# Interface edits in an antibody Fv modelled against a phage head-tail joining protein

Target, a phage head-tail joining protein from Tissierellales: MDPGDLRNKIQVHTKQLLQNELMEEEYVYAPLKYVWGQIVPKGNKLGYGQSETEYAESTHRIRVRAQSLPDIDNTYKMEYRGQIYEVLYFDFDYKRGEFLDIQVRLKTE

Starting Fv, numbered sequentially along each chain: VH: QVQLQESGPGLVKPSQTLSLTCTVSAYSITKHQYWNWIRQHPGKGLEWIGYISYRGTTIYNPSLKSRVTISRDTSKNQFSLKLSSVTAADTAVYYCARLNYALGELSWGQGTTLTVSS VL: DIQMTQSPSSLSASVGDRVTITCRASQNIYEFLAWYQQKPGKVPKPLIYSASKLHSGVPSRFSGSGSGTDFTLTISSLQPEDVATYFCHQYEDDLSTFGAGTKLELK

Predicted structure:
Amino acid sequence: MDPGDLRNKIQVHTKQLLQNELMEEEYVYAPLKYVWGQIVPKGNKLGYGQSETEYAESTHRIRVRAQSLPDIDNTYKMEYRGQIYEVLYFDFDYKRGEFLDIQVRLKTE
Amino acid sequence: QVQLQESGPGLVKPSQTLSLTCTVSAYSITKHQYWNWIRQHPGKGLEWIGYISYRGTTIYNPSLKSRVTISRDTSKNQFSLKLSSVTAADTAVYYCARLNYALGELSWGQGTTLTVSS
Amino acid sequence: DIQMTQSPSSLSASVGDRVTITCRASQNIYEFLAWYQQKPGKVPKPLIYSASKLHSGVPSRFSGSGSGTDFTLTISSLQPEDVATYFCHQYEDDLSTFGAGTKLELK
Repeated sequence: MDPGDLRNKIQVHTKQLLQNELMEEEYVYAPLKYVWGQIVPKGNKLGYGQSETEYAESTHRIRVRAQSLPDIDNTYKMEYRGQIYEVLYFDFDYKRGEFLDIQVRLKTE
Repeated sequence: QVQLQESGPGLVKPSQTLSLTCTVSAYSITKHQYWNWIRQHPGKGLEWIGYISYRGTTIYNPSLKSRVTISRDTSKNQFSLKLSSVTAADTAVYYCARLNYALGELSWGQGTTLTVSS
Repeated sequence: DIQMTQSPSSLSASVGDRVTITCRASQNIYEFLAWYQQKPGKVPKPLIYSASKLHSGVPSRFSGSGSGTDFTLTISSLQPEDVATYFCHQYEDDLSTFGAGTKLELK
């Protein structure tokens, strides 16, 4: 994986404790930072014989530099061109820990 | 507007542990953002020491990692730096700072001078 | 980690001069580069973020440009109050690094 393949500017959102219109504090999603990454659909790579249960409900893989999101968890959401991706799973071990692979589900509305 | 204030001893003897505390007001350290320690040696540039995130995750400058601990006390809205085995090379102005990655913005404390001397 | 090489280390210029300061990153940091101004005995003050976006209250004679690895801070017409040290900050990753600084003095 060449770092130059990280060509998608992704906005990362996290739950933040903010005041709502009723003057109550509640956790809401708000922007954390931008990162550059690669968004790859999970499609015909599943070939026959493979089970979706190994990575249930994942629709895409997002790859970023590991040091850009060292504090990632399953509550993070990724936004790209108006589309929201929910974090399901992630792995820091790809390519000697240089990259973070995030298994995400594209949220359909 | 967030305000950060460093506190600590000002003078530390060689081989001892430097301990500094940053008191944060008008913003909770657990809500959002990244809480940094940065130092500036006399007449020189800035050196990032590390951060503790709003979630409590710590990341340290690799060149200092073996000697650094950053921690927090959320009940007092404070985060702290400990730097062990200090030498004269650790003499610097120490800043705490909030980093907002969405805006690329550091909000700095006033700084506190720490001198390592016999 | 990402090294920031800043040049020049110092420079002298006259009021009204166009001043240019550069930072070069050891790897692609996209636009995640900020510029700060620090006057003697003062805390650093933000000037530019996202390589080219001016912080609120910063005079329009300051501008930033660049992306990837090469970045420039420009003062279009130097004023006496611009005497300071300037440095860049990369925030592409969570291992923040700074340029060594450029000391700007009046002739």

All structures were predicted, and every effect was inferred by comparing computed interfaces, with nothing measured.

## CDR-H2 and target Pro70 and Asp71

Mutant 1, VH Y54P with VH I59M, was classified as strongly affinity-reducing in the prediction. VH Tyr54 had only grazed target Thr14, Leu32 and Tyr76, while VH Ile59 had rested on target Pro70. The mutant could not be placed reliably on the target. Proline may have distorted the loop, but its effect could not be separated from that of methionine.

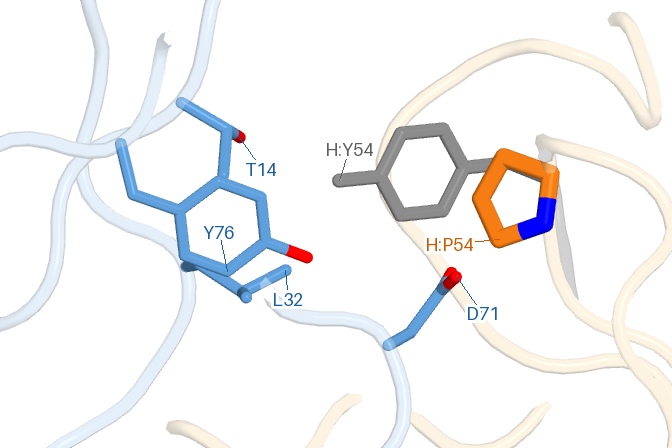
VH Y54P overlaid on the earlier pose near target Thr14, Leu32, Asp71 and Tyr76, with the old side chain gray, the new one orange and target residues blue. The close-ups each come from a single predicted structure, whose polar contacts are dashed; the text counts only contacts that most of the models share.

Under mutant 2, VH S53N, interaction with the target was predicted to be heavily disfavoured. VH Ser53 had hydrogen-bonded to target Asp71, whereas asparagine gave no dependable binding geometry. An amide can also donate hydrogen bonds, so its greater bulk or different reach was the likelier problem. The starting Fv remained the working design.

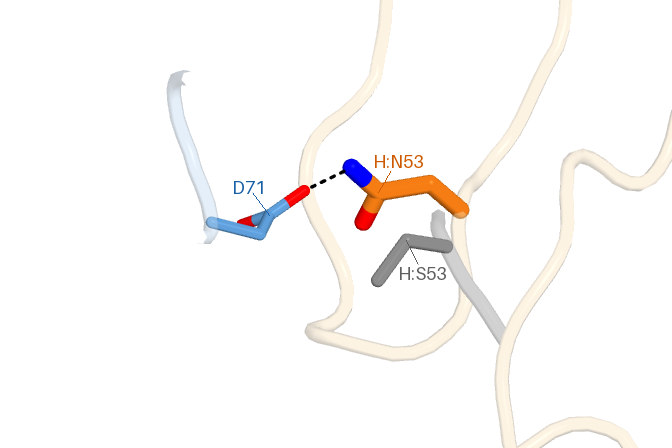
VH S53N beside target Asp71.

## The VL loops and target Trp36 and Arg65

Following VL Y30F in mutant 3, the target was expected to be bound far better than by the working design. In CDR-L1, VL Tyr30 had hydrogen-bonded to the backbone of target Leu6 and leaned against target Trp36. Phenylalanine gave up that bond and made nonpolar contact with both residues, while VL Glu92 gained backbone and side-chain hydrogen bonds to target Ser68. Removing the hydroxyl may have let the ring and neighbouring loop settle more closely. This mutant became the working design.

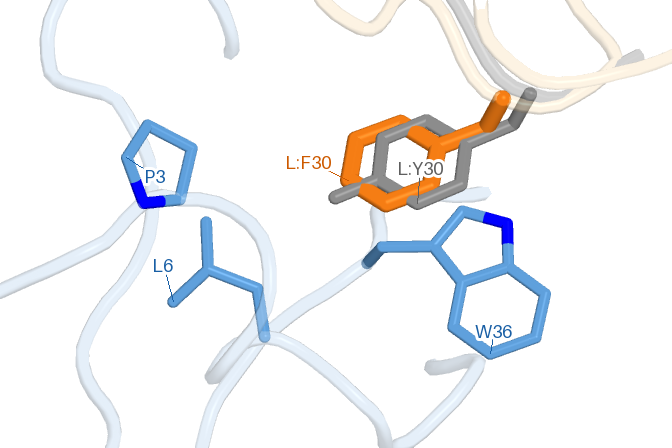
VL Y30F with target Pro3, Leu6 and Trp36.

The model suggested that VL F30W with VL D93Q, mutant 4, left affinity lower than before. Tryptophan lay against target Lys9 and Tyr34 instead of Leu6 and Trp36. In CDR-L3, glutamine found no stable partner, whereas VL Asp93 had formed a salt bridge with target Arg65 and touched target Gln67. The Fv shifted, losing the hydrogen bonds from VH Tyr54 to target Thr14 and from VL Glu31 to target Trp36. Either the larger ring or the missing charge could have been responsible.

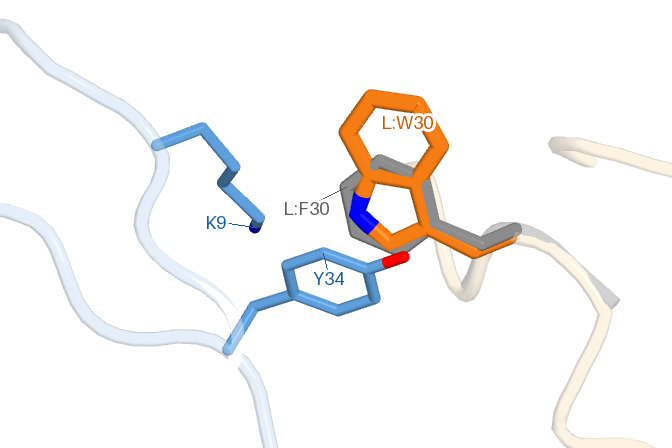
VL F30W near target Lys9 and Tyr34, with the old binder overlaid on the new pose.

With VL E31V and VL E92H, mutant 5, the computed interaction was severely undermined. VL Glu31 had paired with target Lys9 and hydrogen-bonded to target Trp36, while VL Glu92 had paired with target Arg65 and bonded to target Ser68. No reliable complex emerged, plausibly because two acids facing basic residues were removed at once.

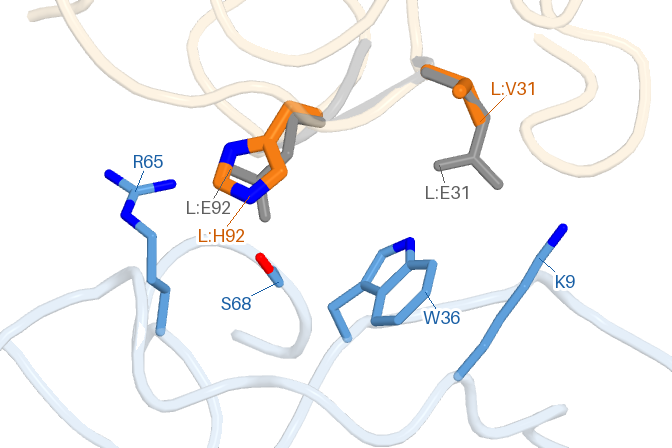
VL E92H and VL E31V overlaid on the earlier pose near target Lys9, Trp36, Arg65 and Ser68.

When VH A102I and VL F30H were made in mutant 6, the Fv was predicted to bind much worse. VH Ala102, in CDR-H3, had only brushed target Leu32, and the mutant's position was too uncertain to assign new contacts. Histidine is more polar than phenylalanine and may have suited target Leu6 and Trp36 poorly, although this pair alone could not clear isoleucine.

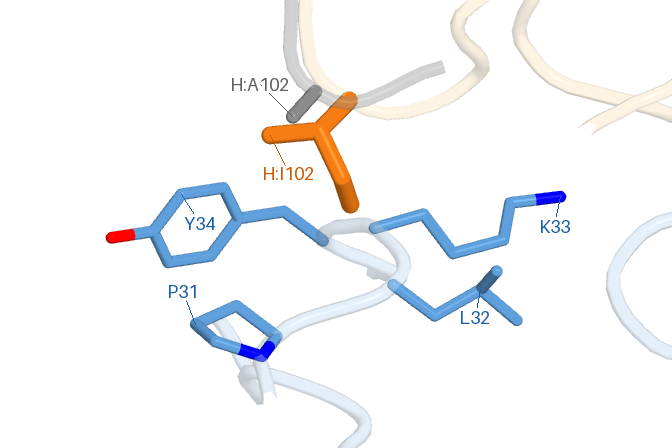
VH A102I overlaid on the earlier pose beside target Pro31, Leu32, Lys33 and Tyr34.

Mutant 7, VL F30V with VL E31Q, was classed as sharply reducing predicted affinity. Valine lacked the broad ring that had covered target Leu6 and Trp36. Glutamine retained hydrogen-bonding capacity but could not form a salt bridge with target Lys9. Either loss might explain why the model found no convincing placement.

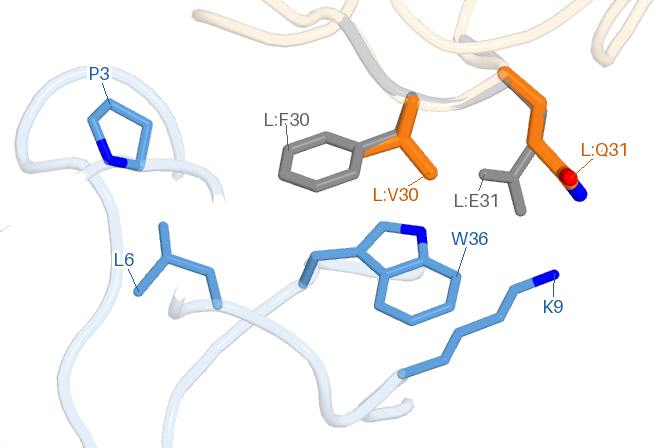
VL F30V and VL E31Q overlaid on the earlier pose near target Pro3, Leu6, Lys9 and Trp36.

Under VL F30D with VL F32M, mutant 8, the modelled interaction was strongly disfavoured. VL Phe32 had lain across target Tyr34, Val35 and Trp36, so the two phenylalanines had flanked the same indole. Exchanging them for a charged group and a flexible chain probably dismantled this nonpolar patch, and the complex was left unresolved.

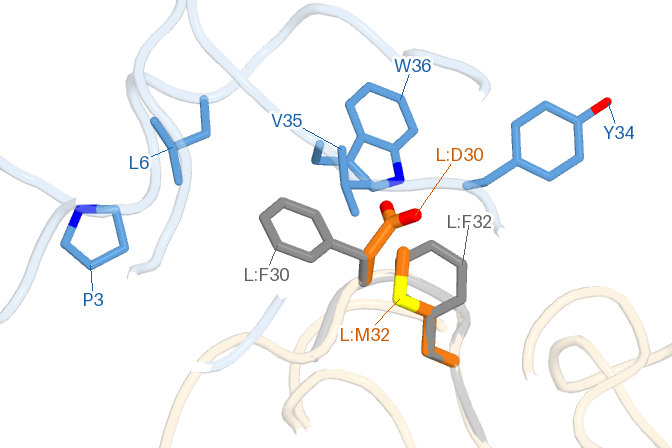
VL F32M and VL F30D overlaid on the earlier pose near target Pro3, Leu6, Tyr34, Val35 and Trp36.

## CDR-H2 together with the VL contacts

Following VH Y51F and VL F30Y in mutant 9, the target was expected to be bound far worse than by the working design. VH Tyr51 had made only marginal contact with target Pro70, and the VL edit reversed the earlier gain beside target Leu6 and Trp36. That reversal may have contributed, but the contacts did not explain why the mutant could no longer be positioned with confidence.

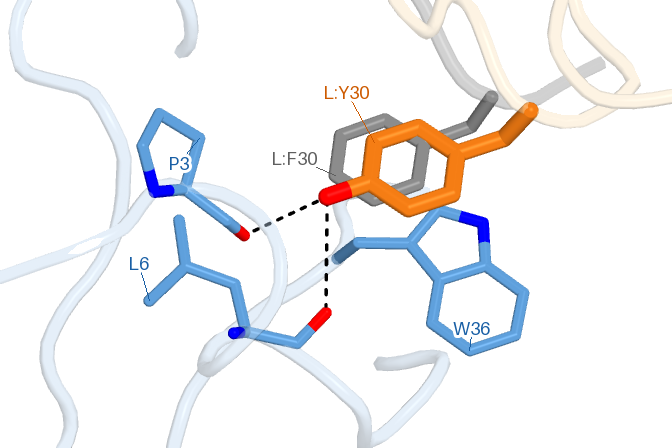
VL F30Y with target Pro3, Leu6 and Trp36.

For mutant 10, VH T57E with VL D93L, the model suggested much lower affinity and offered no trustworthy arrangement. VH Thr57 had hydrogen-bonded to target Asp71, which a glutamate would be expected to repel. Leucine simultaneously removed the charge through which VL Asp93 had paired with target Arg65. The two effects were not separated.

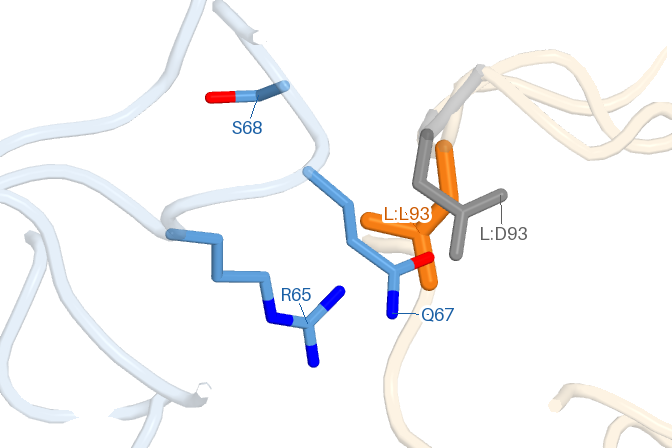
VL D93L near target Arg65, Gln67 and Ser68.

With VL E31L and VL E92A, mutant 11, the predicted interaction was greatly weakened. Neither nonpolar side chain could reproduce the salt bridges to target Lys9 and Arg65, and the Fv again lacked a well-defined placement. The agreement with mutant 5 suggested that at least one glutamate was important. Mutant 3 remained the working design.

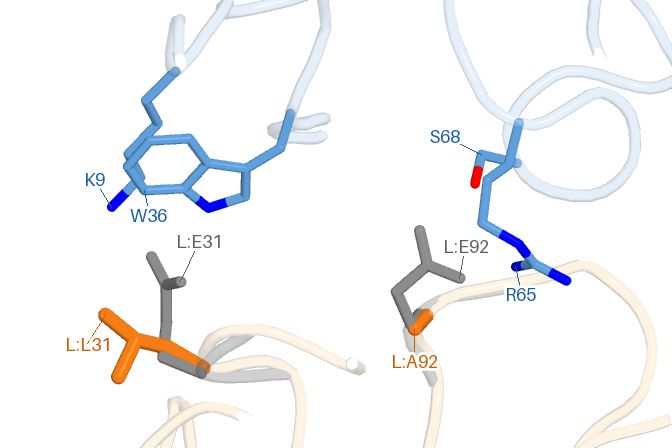
VL E92A and VL E31L overlaid on the earlier pose near target Lys9, Trp36, Arg65 and Ser68.

## The strands around target Leu32 and Lys33

When VH K31A and VH Y54W were made in mutant 12, the Fv was predicted to bind better. In CDR-H1, lysine's contact with target Leu17 gave way to a hydrogen bond between the two backbones. Tryptophan replaced tyrosine's hydrogen bond to target Thr14 with packing against Thr14 and Leu32. VH His32 also gained contacts with those two residues, and VH Tyr34 bonded to target Asp71 as VH Thr57 let go of it. A shorter side chain and a broader ring may together have improved the fit against the strands. Both edits entered the working design.

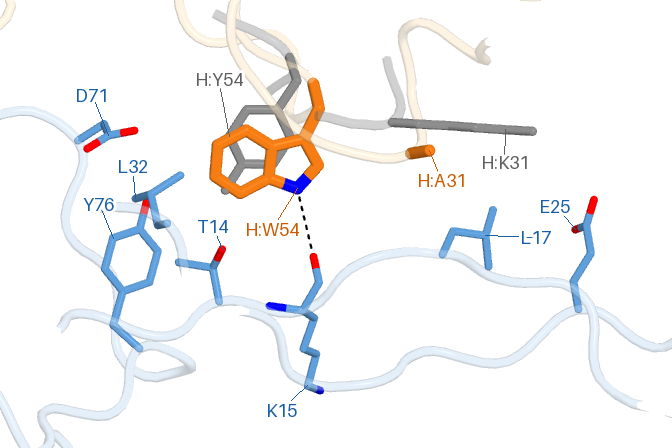
VH Y54W and VH K31A with target Thr14, Lys15, Leu17, Glu25, Leu32, Asp71 and Tyr76.

Mutant 13, VH A102L with VL D94N, was classified as enhancing predicted affinity. Alanine had by then formed a backbone hydrogen bond with target Leu32, whereas leucine spread across target Pro31, Leu32, Lys33 and Tyr34. Asparagine exchanged a salt bridge to target Lys33 for a hydrogen bond, kept the contacts with target Gln67 and Pro70, and removed a negative charge close to target Asp71. Elsewhere, VH Thr57 reclaimed target Asp71 from VH Tyr34, VL Glu92 regained its bonds to target Ser68, and VL Asp93 lost its salt bridge. Added packing and reduced repulsion were both plausible contributors, and both edits were carried forward.

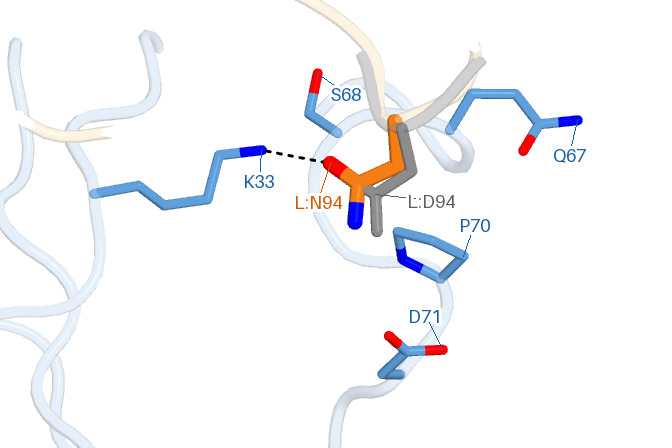
VL D94N with target Lys33, Gln67, Ser68, Pro70 and Asp71.

Under mutant 14, VH L102I, the computed interaction was essentially unaffected. Isoleucine covered the same stretch from target Pro31 to Tyr34, although VH Arg55 lost hydrogen bonds to target Tyr76 and the Asp71 backbone. This tolerance pointed towards VL F30H as the problem in mutant 6, albeit in a different background. Leucine was retained.

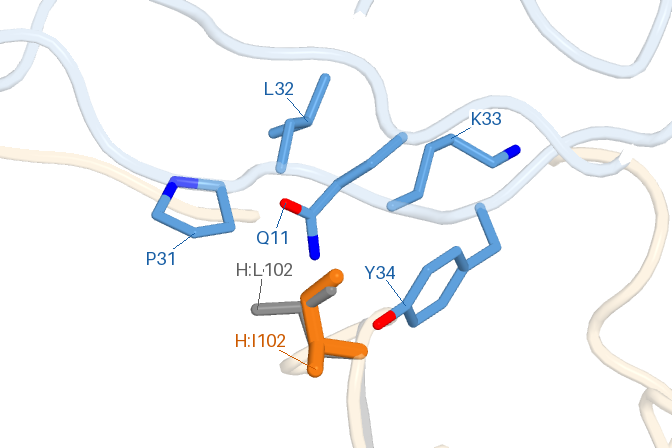
VH L102I with target Gln11, Pro31, Leu32, Lys33 and Tyr34.

## The VL edge and target Pro70

Following VL F30Y and VL L95F in mutant 15, the target was expected to be bound about as well as by the working design. Tyrosine kept contact with target Trp36 and hydrogen-bonded to the backbone of target Pro3, while VL Phe95 rested against target Gln67, which leucine had scarcely reached. The second edit may have offset a cost of the first, or the hydroxyl may have mattered less in this background. Neither edit was kept.

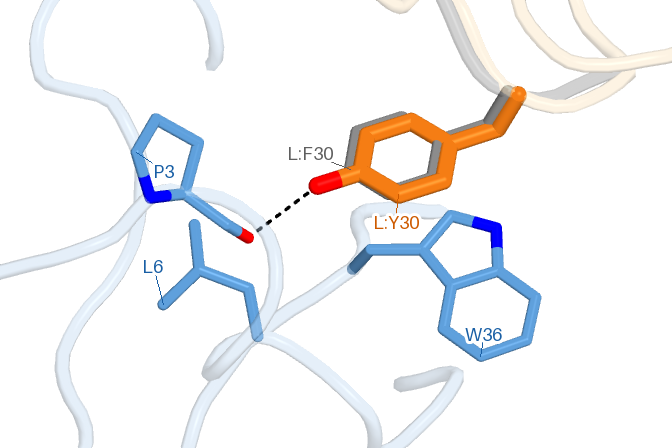
VL F30Y with target Pro3, Leu6 and Trp36.

The model suggested that VH I59R with VL E31Q, mutant 16, left affinity far lower than before. Arginine put a long, charged chain where isoleucine had met target Pro70, and glutamine removed the charge facing target Lys9. No credible complex was obtained. Every mutant lacking VL Glu31 had fared badly, though each also carried a second edit.

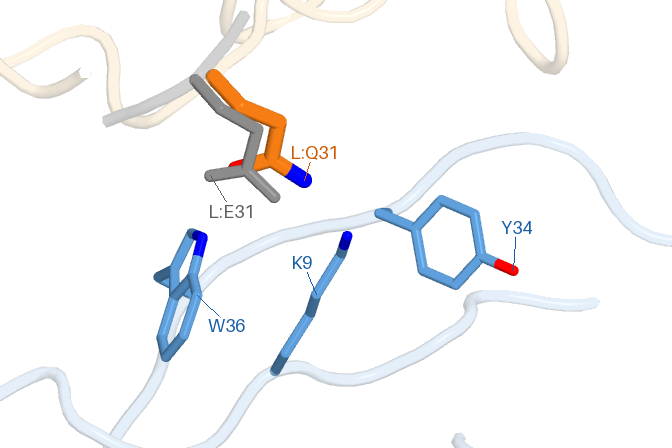
VL E31Q overlaid on the earlier pose near target Lys9, Tyr34 and Trp36.

## The resulting interface

Mutant 13 was the best design overall, with a confidently modelled interface and far better predicted binding than the starting Fv. It carried VH K31A, Y54W and A102L, together with VL Y30F and D94N.

Final sequence: VH: QVQLQESGPGLVKPSQTLSLTCTVSAYSITAHQYWNWIRQHPGKGLEWIGYISWRGTTIYNPSLKSRVTISRDTSKNQFSLKLSSVTAADTAVYYCARLNYLLGELSWGQGTTLTVSS VL: DIQMTQSPSSLSASVGDRVTITCRASQNIFEFLAWYQQKPGKVPKPLIYSASKLHSGVPSRFSGSGSGTDFTLTISSLQPEDVATYFCHQYEDNLSTFGAGTKLELK

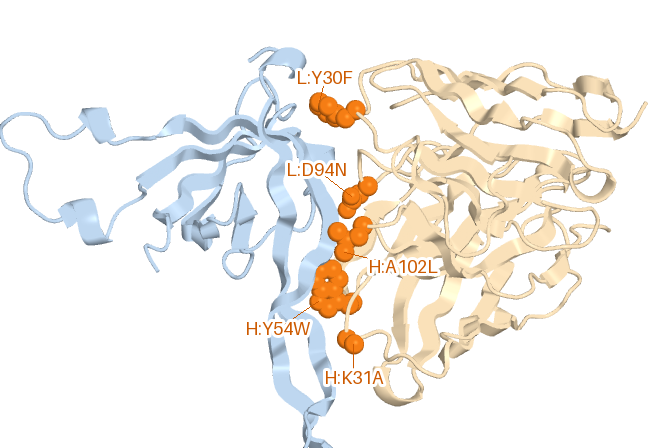
The whole final complex, with the target pale blue, the binder pale orange and side chains that differ from the start shown as orange spheres.

The predictions favoured aromatic cover for target Leu6 and the Tyr34 to Trp36 strand, supplied by phenylalanines at VL 30 and VL 32. Phenylalanine at VL 30 was the only gain isolated by a single edit, although tyrosine was tolerated alongside VL Phe95. Around target Leu32, the favoured combination was tryptophan at VH 54 and leucine or isoleucine at VH 102, with alanine at VH 31 meeting the target Leu17 backbone.

Among polar contacts, the predictions favoured glutamates at VL 31 and VL 92 opposite target Lys9 and Arg65, and a neutral amide at VL 94 between target Lys33 and Asp71. Small hydroxyl residues at VH 53 and VH 57 suited the Asp71 region, with VH Arg55 pairing with target Asp73 and VH Ile59 covering target Pro70. Asparagine at VH 53 was clearly disfavoured. Paired edits also argued, less directly, against removing the VL acids at 31 and 92, placing an acid at VH 57 or proline at VH 54, and using small, strongly polar or oversized residues at VL 30.